The target is a bacterial acyl carrier protein.

Target sequence: MDKNDVKARVKKVIAQVLNLDEAEIGDNANFVFDLGADSRQSLELVAAFEEEFDIEMDEDKALEVQNVADAVEFIAQYLD

Starting binder sequence: SMTLEEELKEKAEKQAESIEIFKDSVQDLVDFIVDMIENGDDSKDTLLEVKYKLYMVKIMPQFLQQYAKEKADLIEEIENEQ

Predicted starting complex, target first:
């Protein structure tokens, strides 16, 4: 899987869940401090990423994901 | 492109905002746990939400430190150019 494709799809999901413009989502944006996610939306993001990429993520490790770049790396591990 | 003065103002606002977000997140966590205990709610969805709130609060201090350092570094850069 091309990581640039993963990044674009990650940003698309974030934009949909948080109701943001994709262009406003920086590559290193923090979900809480930069993008304004609350705890409910963080849960929704995990589920939305699983649906977008057709994967089942380790929930304990998914809780450690803090920003766009880390999300791309974490998801990429499941896609090989 | 922003000037150094504009960038400093933006970083100072970010630092102040991040402190307020942290305070609100701590209050939200406390309120949620107290309500959970008072209602005896240990459902899977509630416990998962507690885990997410705990992790959010746990990671915030490192970002508060990062934002403070970014502001301090920029102040030093401005002083070195004057």
């Amino acid at each position: 899987m091309d990581k640039n494709d993963v990044k674009a799809r990650v940003k698309k999901v974030i934009a949909q869940v948080l109701n943001l413009d994709e262009a406003e989502i920086g590559d290193n944006a923090n979900f809480v401090f930069d993008l304004g996610a609350d705890s409910r939306q963080s849960l929704e993001l995990v589920a939305a990423f699983e649906e977008e990429f057709d994967i089942e993520m380790d929930e304990d490790k998914a809780l450690e994901v803090q920003n766009v770049a880390d999300a791309v790396e974490f998801i990429a591990q499941y896609l090989d | 492109s922003m000037t150094l003065e504009e960038e400093l103002k933006e970083k100072a606002e970010k630092q102040a905002e991040s402190i307020e977000i942290f305070k609100d997140s701590v209050q939200d966590l406390v309120d949620f746990i107290v309500d959970m205990i008072e209602n005896g709610d240990d459902s899977k969805d509630t416990l998962l939400e507690v885990k997410y709130k705990l992790y959010m609060v746990k990671i915030m201090p490192q970002f508060l430190q990062q934002y403070a350092k970014e502001k301090a570094d920029l102040i030093e850069e401005i002083e070195n150019e004057q």

All structures and binding changes described here are computed predictions, not experimental observations.

Trial 1 makes the replacement Q62Y in the starting binder and is predicted to diminish binding. Q62, on the binder's second helix, has no consistent contact with the target, and the tyrosine variant cannot be placed reliably, so contacts do not explain the loss. The starting design remains the running best.

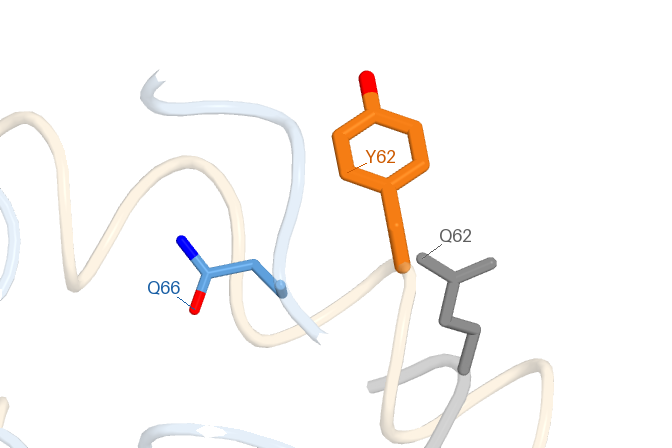
Q62Y is shown with target Q66, with the old side chain in gray, the new one in orange and the target residue in blue. In every panel, a dashed line is a polar contact in that particular model; the description keeps to bonds found in a majority of the models.

Trial 2 combines I21L and F63H, giving a poorer predicted binder. In the running best, I21 on the first helix and F63 on the second both rest against target F33, and F63 also meets target Q66. The variant's binding geometry is uncertain. Disturbed packing around F33 is a plausible cause, but neither replacement can be singled out.

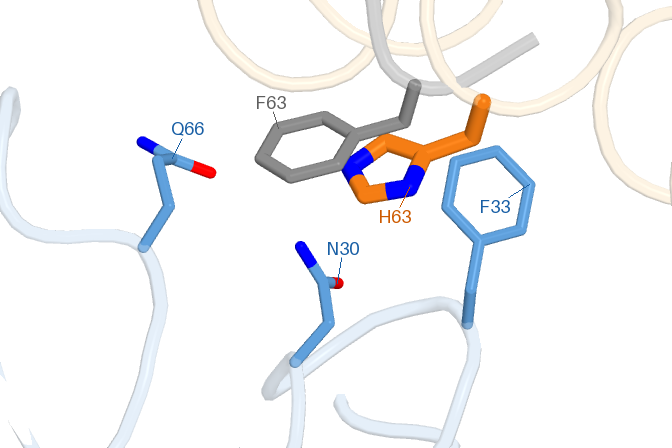
F63H is shown with target N30, F33 and Q66.

Trial 3, K14R, leaves predicted binding about the same. On the binder's first helix, lysine forms a salt bridge with target D34 and a hydrogen bond to the backbone of target F33. Arginine keeps only the salt bridge, and binder K53 loses its hydrogen bond to target S39. Preserving the positive charge may be enough here. K14 stays.

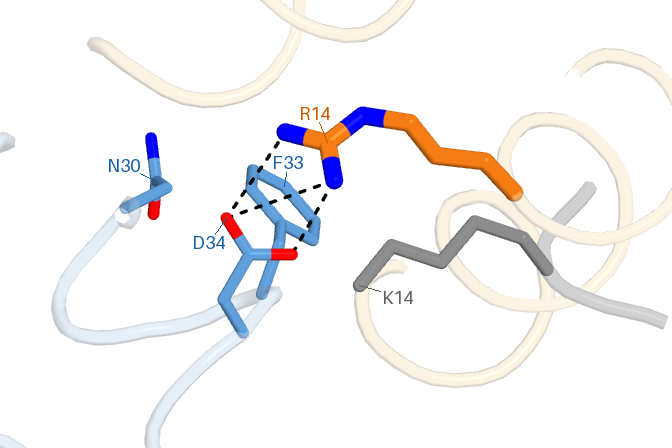
K14R is shown with target N30, F33 and D34.

Trial 4, I59N, is predicted to boost binding. The isoleucine, on the second helix, lies against target Q66. Asparagine preserves that contact and adds a hydrogen bond to target E64, while binder K58 gains a salt bridge to the same glutamate. An amide appears to suit this polar patch better than a hydrocarbon does. This variant becomes the running best.

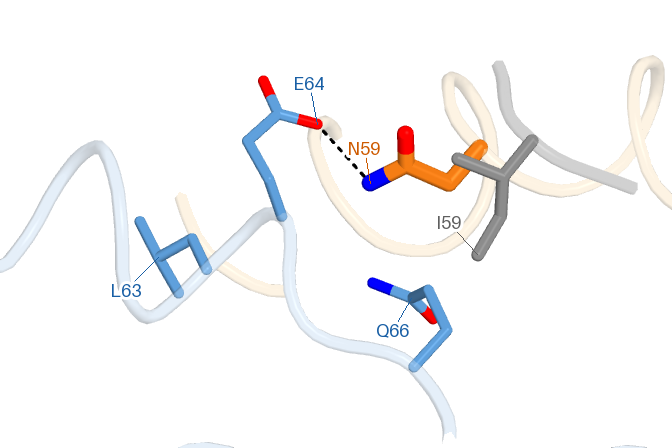
I59N is shown with target L63, E64 and Q66.

In trial 5, K51N yields a poorer predicted binder. In the running best, this second-helix lysine forms salt bridges with target E59 and D60 and leans on target L63. The shorter, neutral asparagine only grazes L63, which suggests that charge and reach matter beside this acidic stretch. K51 is retained.

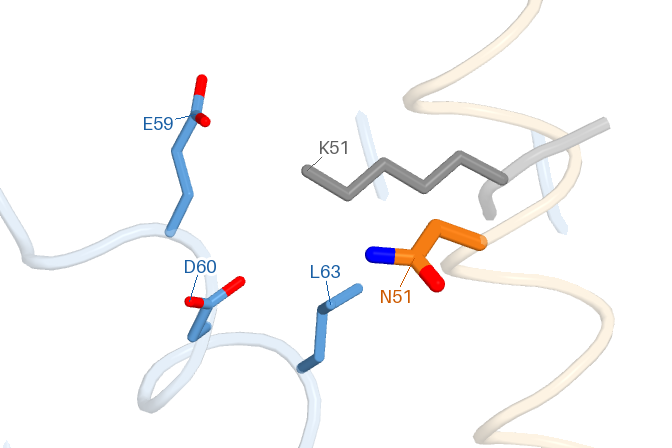
K51N is shown with target E59, D60 and L63.

Trial 6 pairs E49W with F63N, and predicted binding is essentially unchanged. On the second helix, E49 only brushes target S39 and R40, whereas tryptophan settles against both and against L43. Binder N63 still meets target F33 but gives up the phenylalanine's contact with Q66. A gain and a loss may cancel, or both may matter little. Neither replacement is kept.

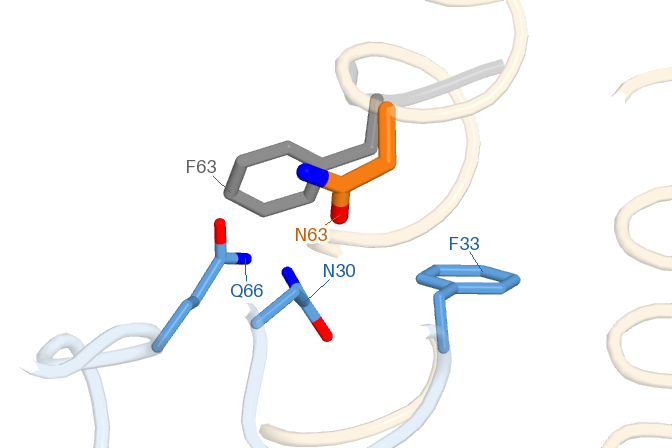
F63N is shown with target N30, F33 and Q66.

Trial 7 introduces Y55E, which is predicted to diminish binding. The second-helix tyrosine lies across target L63 and E64. Glutamate still reaches L63 but puts a negative charge near E64, which loses its salt bridge with binder K58 and its hydrogen bond with binder N59. Charge repulsion is a likely cause, and Y55 stays.

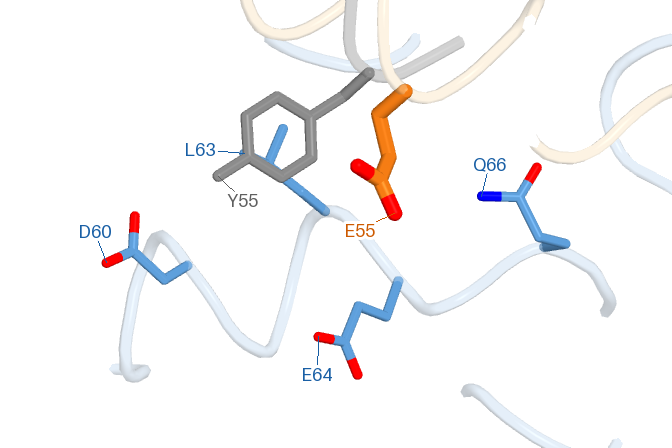
Y55E is shown with target D60, L63, E64 and Q66.

Trial 8, Y52V, produces a far better predicted binder. The tyrosine, on the second helix, contacts target S42, L43 and L63 and hydrogen-bonds to target E59. Valine sits against target S39, L43 and L63, giving up that bond, and binder M56 loses contact with target V32. A compact nonpolar group may fit more comfortably by the two leucines, though the contacts alone do not explain so large a gain. V52 joins N59 in the running best.

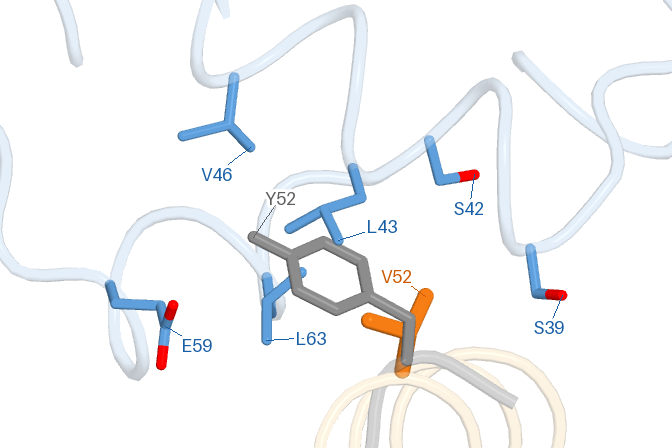
Y52V is shown with target S39, S42, L43, V46, E59 and L63.

In trial 9, Y55K is predicted to diminish binding. Lysine gains a salt bridge with target E64 but gives up the tyrosine's packing against target D60, L63 and E64, and binder K51 loses its salt bridge to target E59. Since both charges fare worse than tyrosine, position 55 seems to depend more on packing than on charge pairing. The running best is unchanged.

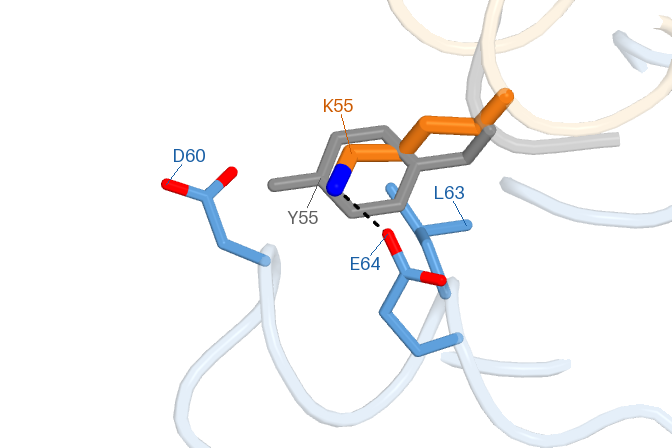
Y55K is shown with target D60, L63 and E64.

Trial 10, N59A, gives a poorer predicted binder. Alanine still touches target Q66 but cannot make the side-chain hydrogen bond to target E64. Isoleucine and alanine both lack that bond and both trail asparagine, which points to the bond as the source of its advantage. N59 is kept.

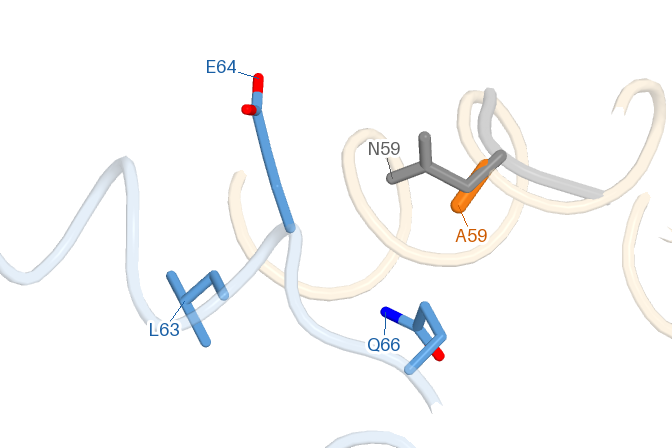
N59A is shown with target L63, E64 and Q66.

Trial 11, S18W, is predicted to diminish binding sharply. Either side chain at this first-helix position contacts target F33. With tryptophan, however, binder K14 loses its salt bridge to target D34, binder Y67 leaves F33, and binder F63 trades target Q66 for N30. The bulky ring probably crowds a site where serine fits, so S18 stays.

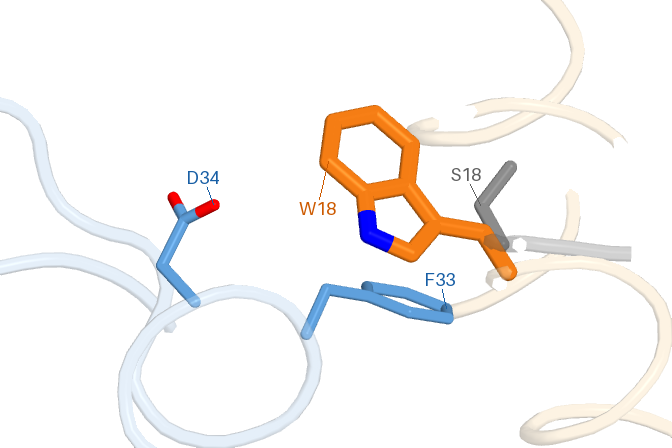
S18W is shown with target F33 and D34.

Trial 12 combines K53N and F63L, and the result is a far poorer predicted binder. On the running best's second helix, K53 lies against target S39 and hydrogen-bonds to it, while F63 meets target F33 and Q66. No trustworthy arrangement emerges for the variant, so its contacts are unknown and the loss cannot be assigned to either replacement. Both are dropped.

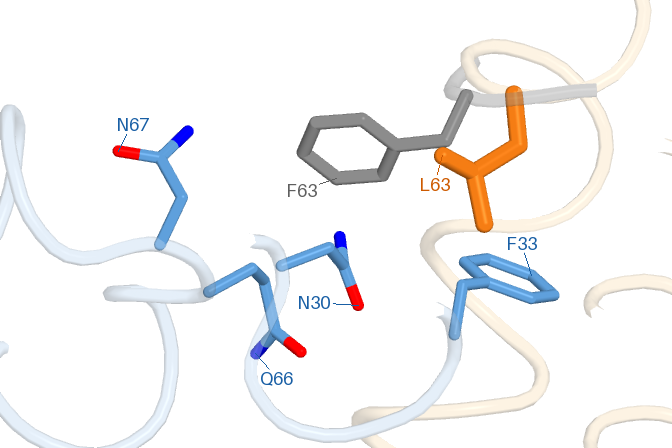
F63L is shown with target N30, F33, Q66 and N67, with the variant superimposed on the earlier design's pose.

Trial 13 combines Y55I and F63T, and the result is a better predicted binder. Isoleucine keeps the tyrosine's contacts with target L63 and E64, though not D60. Threonine stays against target F33 and hydrogen-bonds to target Q66, where phenylalanine offered only packing. Binder K14 also gains a hydrogen bond to the F33 backbone, while binder K51 loses its salt bridge to target E59. Compact packing and the new polar bonds may each help, but their effects cannot be separated. Both replacements enter the running best.

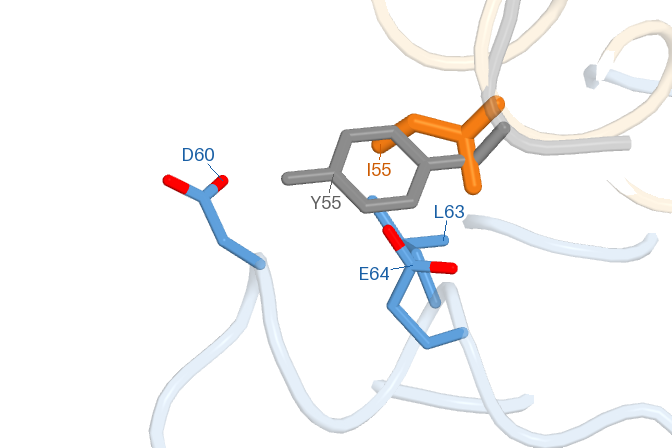
Y55I is shown with target D60, L63 and E64.

In trial 14, K53Q makes little difference to predicted binding. Lysine's hydrogen bond and close contact with target S39 give way to a glancing touch from glutamine, suggesting that this bond contributes little. The running best keeps K53.

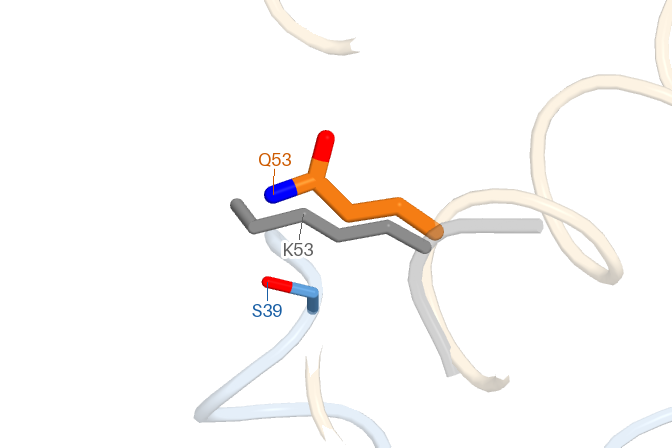
K53Q is shown with target S39.

Trial 15, M60L with T63W, is predicted to diminish binding. On the second helix, leucine keeps the methionine's contact with target F33 and adds V32. Tryptophan retains a hydrogen bond to target Q66 and spreads over target N30, F33, Q66 and N67, while binder M56 shifts from target S39 to V32. The broader contact does not explain the loss, though it may come with a strained fit. Neither replacement is kept.

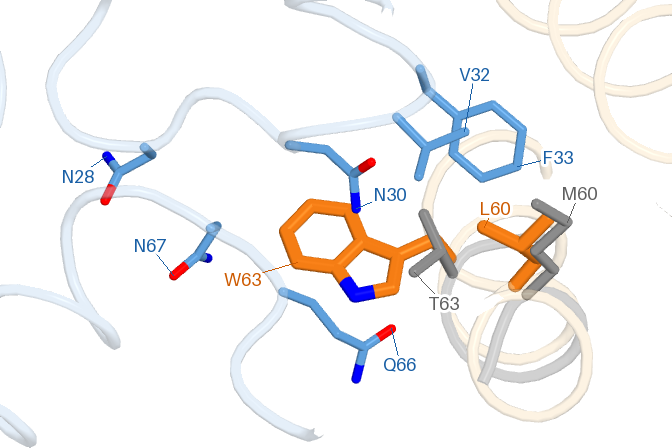
T63W and M60L are shown with target N28, N30, V32, F33, Q66 and N67.

Trial 16 pairs E49T with I55L and gives a poorer predicted binder. Binder position 49 only skims target S39 with either residue. Leucine meets target L63 and E64 as isoleucine does, but binder N59 loses its hydrogen bond to E64. The different branching at 55 may unsettle that bond, although E49T could also contribute. Both are set aside.

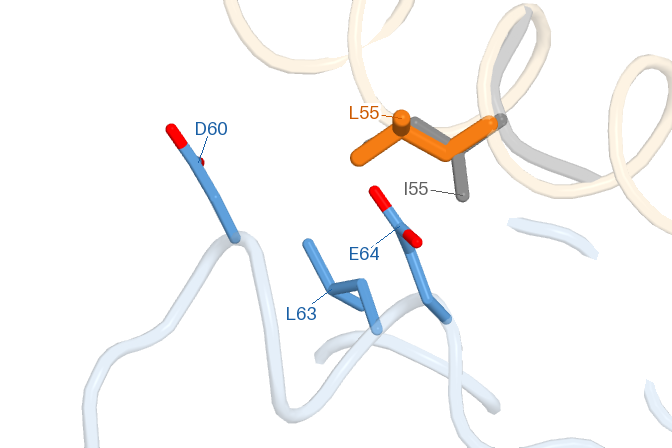
I55L is shown with target D60, L63 and E64.

The best design overall is the one from trial 13, carrying Y52V, Y55I, I59N and F63T. It is a far better predicted binder than the start, and its interface is modelled with confidence.

Final binder sequence: SMTLEEELKEKAEKQAESIEIFKDSVQDLVDFIVDMIENGDDSKDTLLEVKVKLIMVKNMPQTLQQYAKEKADLIEEIENEQ

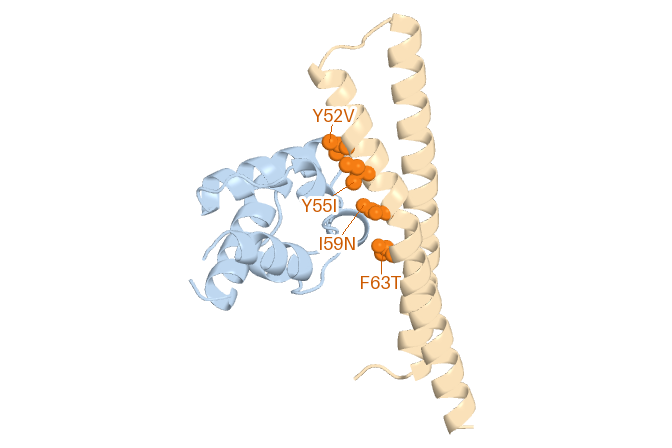
The final complex is shown with the target in pale blue, the binder in pale orange and the side chains that differ from the start as orange spheres.

The predictions favor a binder that surrounds target F33 without crowding it. Binder S18, I21, M60, T63, L64 and Y67 gather around that ring, with a small residue preferred at 18 and a positive one at 14 to pair with target D34. Threonine at 63 can both touch F33 and bond to target Q66, although its benefit is seen only together with Y55I.

At target L43 and L63, the predictions favor nonpolar side chains of modest size, most clearly valine at binder position 52, flanked by L48 and I55. Nearby, binder M56 covers target D38 and S39, and position 53 accepts lysine or glutamine. The target's acidic residues call for polar partners: binder K51 for D60, and K58 and the hydrogen-bonding N59 for E64.

The predictions argue against a bulky ring at binder position 18, tyrosine at 52, either charge at 55, and removing the charge at 51 or the hydrogen bond at 59. Overall, they favor well-fitted side chains and well-placed polar groups over simply touching more of the target.